User: The target is PhnN, the ribose 1,5-bisphosphate phosphokinase of Escherichia coli. Where on it does this 68-residue minibinder sit?

Target: MMGKLIWLMGPSGSGKDSLLAELRLREQTQLLVAHRYITRDASAGSENHIALSEQEFFTRAGQNLLALSWHANGLYYGVGVEIDLWLHAGFDVLVNGSRAHLPQARARYQSALLPVCLQVSPEILRQRLENRGRENASEINARLARAARYTPQDCHTLNNDGSLRQSVDTLLTLIHQKEKHHACL

Starting binder: DSREFNRIKDEVYKVMARNRNTPEDRREMRRLLRRLERLERKIEGDPDMEDTLEEVRQFMKVLRRRLQ

In silico complex, binder last:
Amino acid sequence: MMGKLIWLMGPSGSGKDSLLAELRLREQTQLLVAHRYITRDASAGSENHIALSEQEFFTRAGQNLLALSWHANGLYYGVGVEIDLWLHAGFDVLVNGSRAHLPQARARYQSALLPVCLQVSPEILRQRLENRGRENASEINARLARAARYTPQDCHTLNNDGSLRQSVDTLLTLIHQKEKHHACL
Amino acid sequence: DSREFNRIKDEVYKVMARNRNTPEDRREMRRLLRRLERLERKIEGDPDMEDTLEEVRQFMKVLRRRLQ
């Protein structure tokens, strides 16, 4: 049975980065977190990515070595075809996804894709923003409005109101239920 | 649609990977740019396609710069 490609999305303030970091630290036997190929310096940003020059990116993309690829804000992003091997071996694969590229991911992976969008209730998000930063009420209201409009159609929602541990456990339970006890490899 | 955009992106990457400035490659880049322009018009104004539209426009900028 082929594994699922979990396309993890979330608006600013939803806790996506923290969730991904925690999943990378946990010992997993059936879930792999894919690295993205990015034309950004390896030391730049907060993501543990695979840095490529533009020429190297174009060469790999042109040789069909990237399963998904896109361009945003002067950078090229890719997910390597190695995830297809992992999925065929029965591993679930988690990708740091974007809402903008979800249609292309759906087109390629169809029923194997599990789109998941993080959500935080307006009350909890407001409290976190008030406790954390020095954003004024107008900035906080704008963030709340954007979060309310974020979730794409036909996407599972994952509540992130509670602890990070709870969110990780909920995600792993969702993945397990969709697989109906896939055999270990 | 998303399938047409994916096909266009694949061809753009192949042309970019060749990294040549031949008349044939420039002609291919102009054809790809016209396909992107048609796609832009088709999805412009659709609120569900705003993110896709932004990416389409980014690829148009890339090709226009290479053709200068």

Advisor: Binder helix 1 lies against an aromatic patch formed by target Phe57, Phe58 and Tyr76, while helix 3 meets the target strand carrying Trp70 and His71. All structures and outcomes here are computed predictions, and none comes from an assay.

User: What does p.Lys9Tyr + p.Met16Phe do to the binder?

Advisor: It scores below the start. Binder Lys9 originally hydrogen-bonds to the backbone of target Ser69, and Met16 rests on target Phe58. Rigid rings may fit less readily than these flexible chains, but the variant's placement is too uncertain to tell.

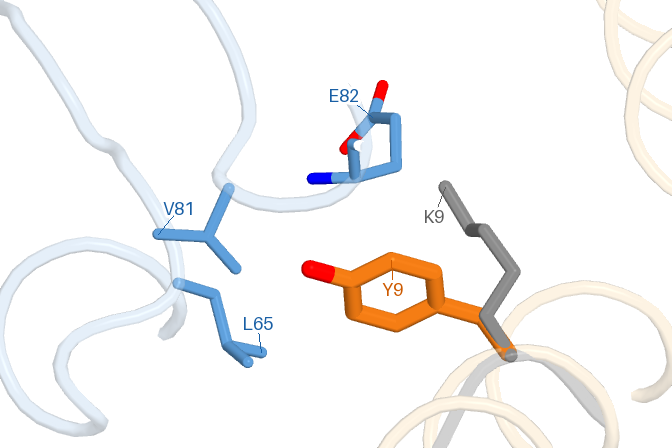
Mutation p.Lys9Tyr, with the old binder overlaid on the new pose, the old side chain gray, the new one orange, and target Leu65, Val81 and Glu82 blue. These views use one predicted model apiece and draw its polar contacts as dashes; the text follows the consensus of the predictions, so the two can differ.

User: And p.Tyr13Trp + p.Lys14Ala + p.Phe59His?

Advisor: The calculation disfavors it and finds no reliable pose. In the start, binder Tyr13 fills the aromatic patch, Lys14 touches target Gly62, and Phe59 meets target His71. Tryptophan might crowd the patch, while the other mutations reduce nonpolar surface.

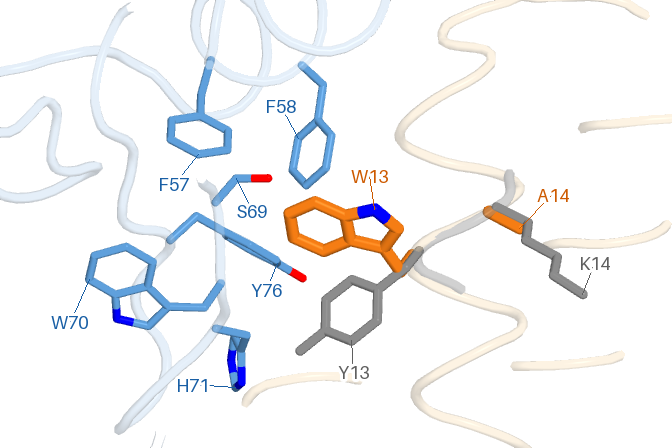
Mutations p.Tyr13Trp + p.Lys14Ala with target Phe57, Phe58 and Tyr76, the old binder overlaid on the new pose.

User: How about p.Met16Ile + p.Asp51Ser?

Advisor: This is predicted to diminish binding. Serine cannot keep the salt bridge from binder Asp51 to target Arg99, and branched isoleucine may suit target Phe58 less than methionine does. The new contacts remain unresolved.

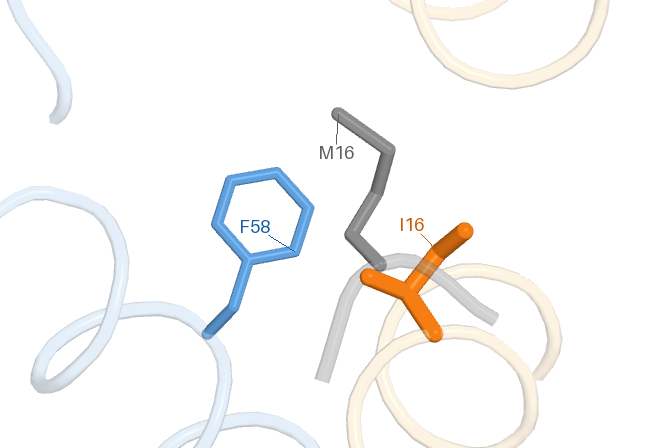
Mutation p.Met16Ile with target Phe58.

User: What comes of p.Ser2Thr + p.Tyr13Leu + p.Val62Tyr?

Advisor: It scores below the start, without a dependable placement. Binder Ser2 and Val62 only graze the target, so losing the Tyr13 ring from the aromatic patch is a plausible cause, though it is not isolated.

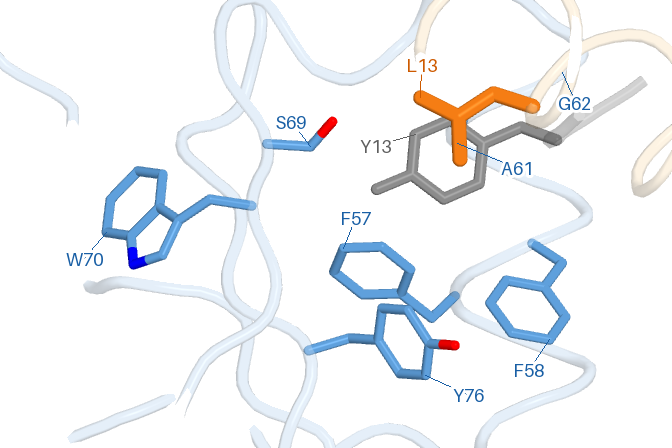
Mutation p.Tyr13Leu with target Phe57, Phe58, Ser69 and Tyr76.

User: And p.Ala17Ile + p.Asn19Tyr + p.Phe59Gln?

Advisor: It is disfavored, so the start remains the best design so far. Binder Ala17 sits against target Phe58, its backbone bonded to target Gln55, and may have little room to grow. Glutamine also removes the ring facing target His71. The uncertain pose leaves both explanations tentative.

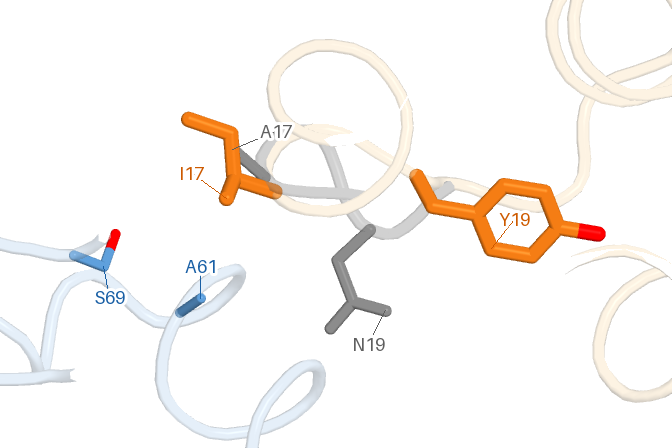
Mutations p.Ala17Ile + p.Asn19Tyr with target Ala61 and Ser69, the old binder overlaid on the new pose.

User: What about p.Asn6Trp + p.Tyr13Phe + p.Met16Leu?

Advisor: It scores slightly above the start and becomes the best design so far. Binder Trp6 keeps the contact with target Gln104 and spreads onto Pro103 and Ala107. Binder Phe13 preserves the aromatic packing but gives up the hydrogen bond to target Ser69, while Leu16 still covers target Phe58. Elsewhere, binder Asn19 and Phe59 pick up target Gln55 and Tyr76, respectively. Broader packing may explain the small gain.

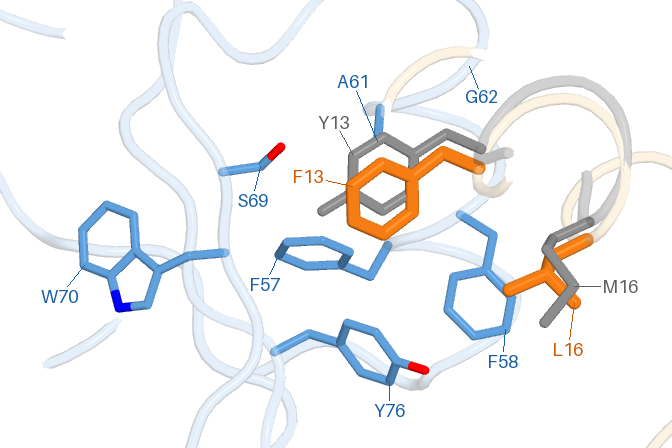
Mutations p.Tyr13Phe + p.Met16Leu with target Phe57, Phe58, Ser69 and Tyr76.

User: On that design, what does p.Phe13His + p.Gln58Asn do?

Advisor: It is predicted to diminish binding greatly, and its pose is unclear. Histidine brings polarity to the aromatic patch, and the shorter asparagine may miss the hydrogen bond that binder Gln58 makes to target His71.

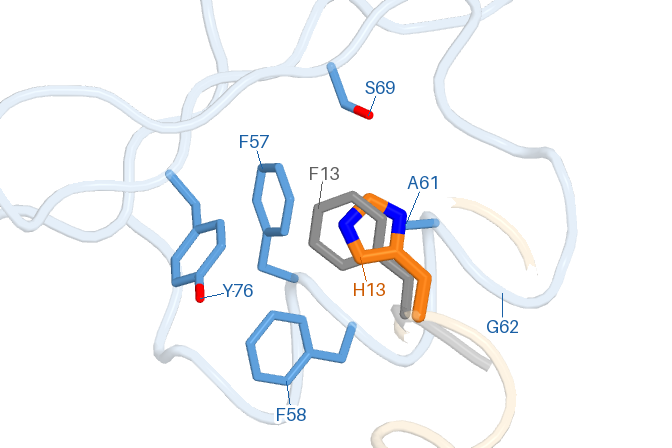
Mutation p.Phe13His with target Phe57, Phe58 and Tyr76.

User: And p.Asp51Tyr + p.Glu55Tyr + p.Gln58Met?

Advisor: The calculation strongly disfavors it. Binder Asp51 pairs with target Arg99, while Glu55 and Gln58 hydrogen-bond to target His71. Replacing them together probably disrupts this polar face of helix 3, although no trustworthy pose shows how.

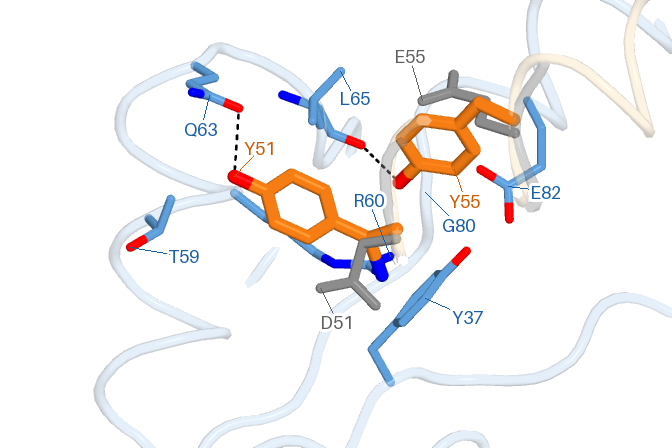
Mutations p.Asp51Tyr + p.Glu55Tyr with target Tyr37, Arg60 and Gln63, the old binder overlaid on the new pose.

User: How does p.Asp10Ile + p.Arg66Phe fare?

Advisor: It scores below the best design so far and cannot be placed reliably. Binder Asp10 has no consistent partner and Arg66 only brushes target Phe58, so the contacts do not explain the drop.

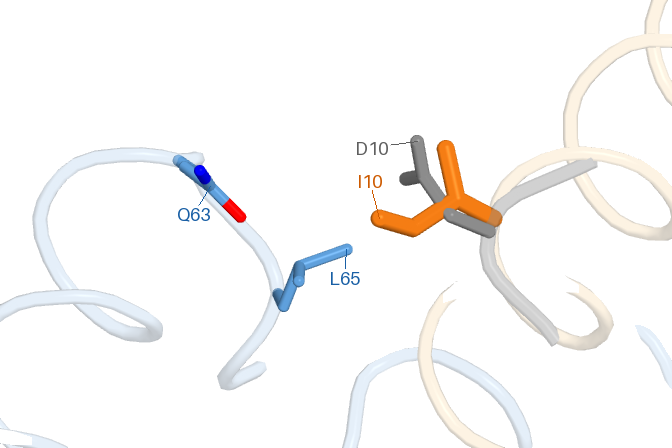
Mutation p.Asp10Ile with target Gln63 and Leu65, the old binder overlaid on the new pose.

User: And p.Ser2Trp + p.Asp10Gln?

Advisor: This is predicted to boost binding, and both mutations carry forward. Neither old residue engages the target steadily. Now binder Trp2 lies on target Pro103, and Gln10 lightly touches target Ala61, Gly62 and Asn64. Aromatic rings pack well against proline, which may outweigh the contacts lost between binder Trp6 and that proline, and between binder Asn19 and target Gln55.

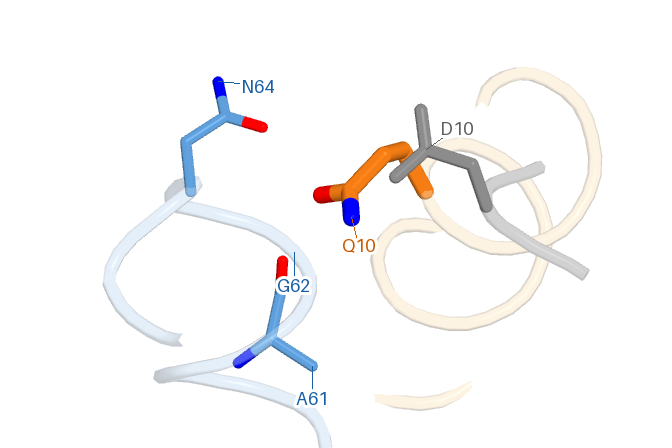
Mutation p.Asp10Gln with target Ala61, Gly62 and Asn64.

User: What about p.Lys9Gln + p.Ala17Gly + p.Asp51His?

Advisor: The calculation favors it, making it the best design so far. Binder Gln9 loses lysine's hydrogen bonds to target Ser69 and Gln104, and binder His51 stays on target Ala100 without the Arg99 salt bridge. Helix 3 also sheds some packing. However, the backbone of binder Gly17 now bonds to target Thr59, while binder Leu16, Asn19 and Arg66 all engage target Gln55. Removing alanine's methyl group may let this end settle closer, though no mutation can be credited alone.

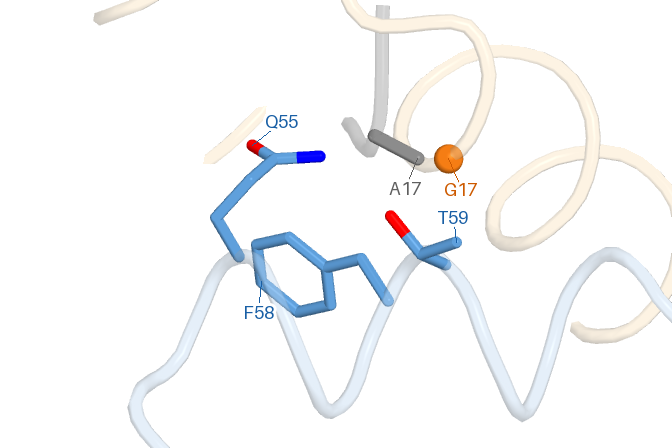
Mutation p.Ala17Gly with target Gln55, Phe58 and Thr59.

User: And p.Trp2Val + p.Asn19Gln + p.Gln58Leu?

Advisor: It scores far below the best design so far, with doubtful geometry. Valine offers less surface than binder Trp2 presents to target Pro103 and Ala107, and leucine cannot reproduce the hydrogen bond from binder Gln58 to target Tyr76. Either could matter, as could lengthening binder Asn19 beside target Gln55.

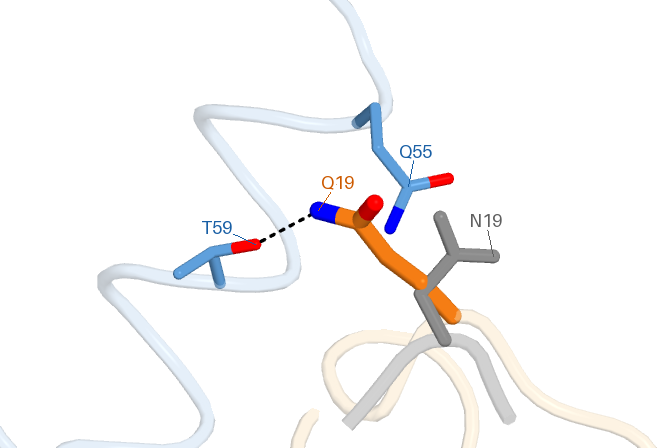
Mutation p.Asn19Gln with target Gln55 and Thr59.

User: What does p.Lys14Gln + p.Gln58His do?

Advisor: It is predicted to boost binding greatly, and both mutations are kept. Binder Gln14 touches target Gly62 just as lysine does. Binder His58 retains packing on target His71 and the hydrogen bond to Tyr76, and adds a bond to His71. Binder Gln9 now bonds to the target Ser69 backbone, and binder Glu55 trades bonds to target His101 and the His71 backbone for the His71 side chain. Histidine's ring can both donate and accept hydrogen bonds, so it may organize this network.

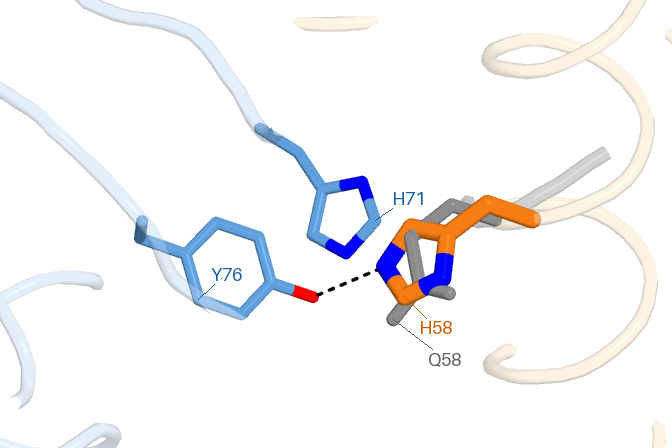
Mutation p.Gln58His with target His71 and Tyr76.

User: How about p.Gln10Trp + p.Asn19Tyr + p.His58Gln?

Advisor: It is heavily disfavored, and its contacts are indeterminate. In the best design so far, binder Gln10 hydrogen-bonds to target Asn64 and the Ala61 backbone, and binder Asn19 rests on target Gln55. Bulky rings may disturb these polar spots, compounding the removal of binder His58.

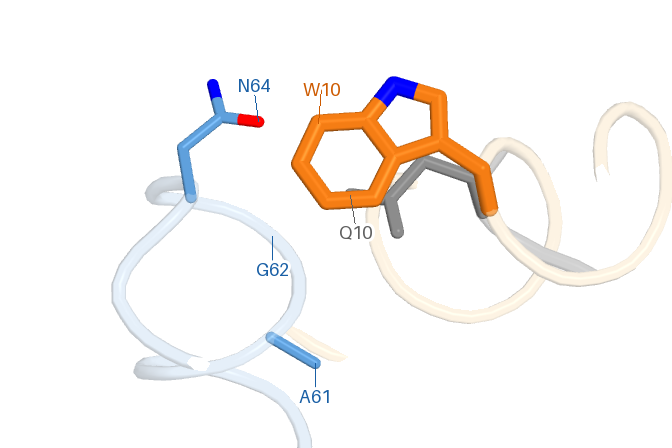
Mutation p.Gln10Trp with target Ala61, Gly62 and Asn64.

User: And p.Phe13Tyr + p.His58Gln?

Advisor: This scores far below the best design so far. Binder Tyr13 regains its hydrogen bond to target Ser69 but leaves Tyr76, and binder Gln9 loses its own Ser69 bond. Binder Gln58 still bonds to target Tyr76, yet neither it nor binder Glu55 bonds to target His71. The restored hydroxyl apparently cannot offset these losses, though the mutations' effects are not separated.

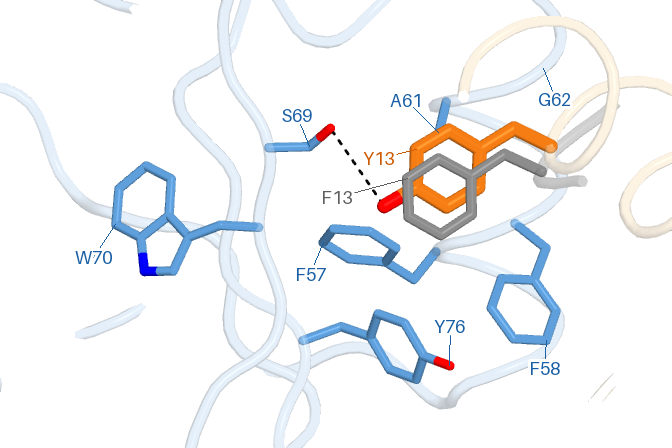
Mutation p.Phe13Tyr with target Phe57, Phe58, Ser69 and Tyr76.

User: Which design is best overall?

Advisor: The one produced by p.Lys14Gln + p.Gln58His, including the mutations kept before it. It scores far above the start, and its interface is predicted with confidence.

Final binder: DWREFWRIQQEVFQVLGRNRNTPEDRREMRRLLRRLERLERKIEGDPDMEHTLEEVRHFMKVLRRRLQ

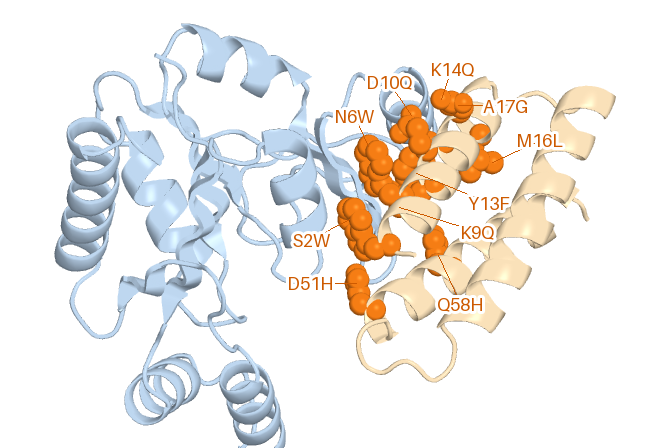
The whole final complex, with the target pale blue, the binder pale orange, and side chains that differ from the start as orange spheres.

User: What does this target want from a binder?

Advisor: On helix 1, the predictions favor phenylalanine at position 13 in the target's aromatic patch, leucine at 16 against target Phe58, and tryptophans at 2 and 6 over the target's Pro103 and Gln104 region. They also favor glutamines at 9, 10 and 14 along the polar edge, and glycine at 17, where the binder backbone meets target Gln55 and Thr59.

On helix 3, they favor hydrogen-bonding side chains: binder His58 toward target His71 and Tyr76, binder Glu55 toward target His71, and binder His51 toward target His101. Binder Phe59 packs alongside.

The calculations argue against replacing binder Phe13, adding hydrophobic bulk at positions 10, 17 or 19, or putting a nonpolar residue at 58. Because every variant combines mutations, each preference is an inference from those combinations.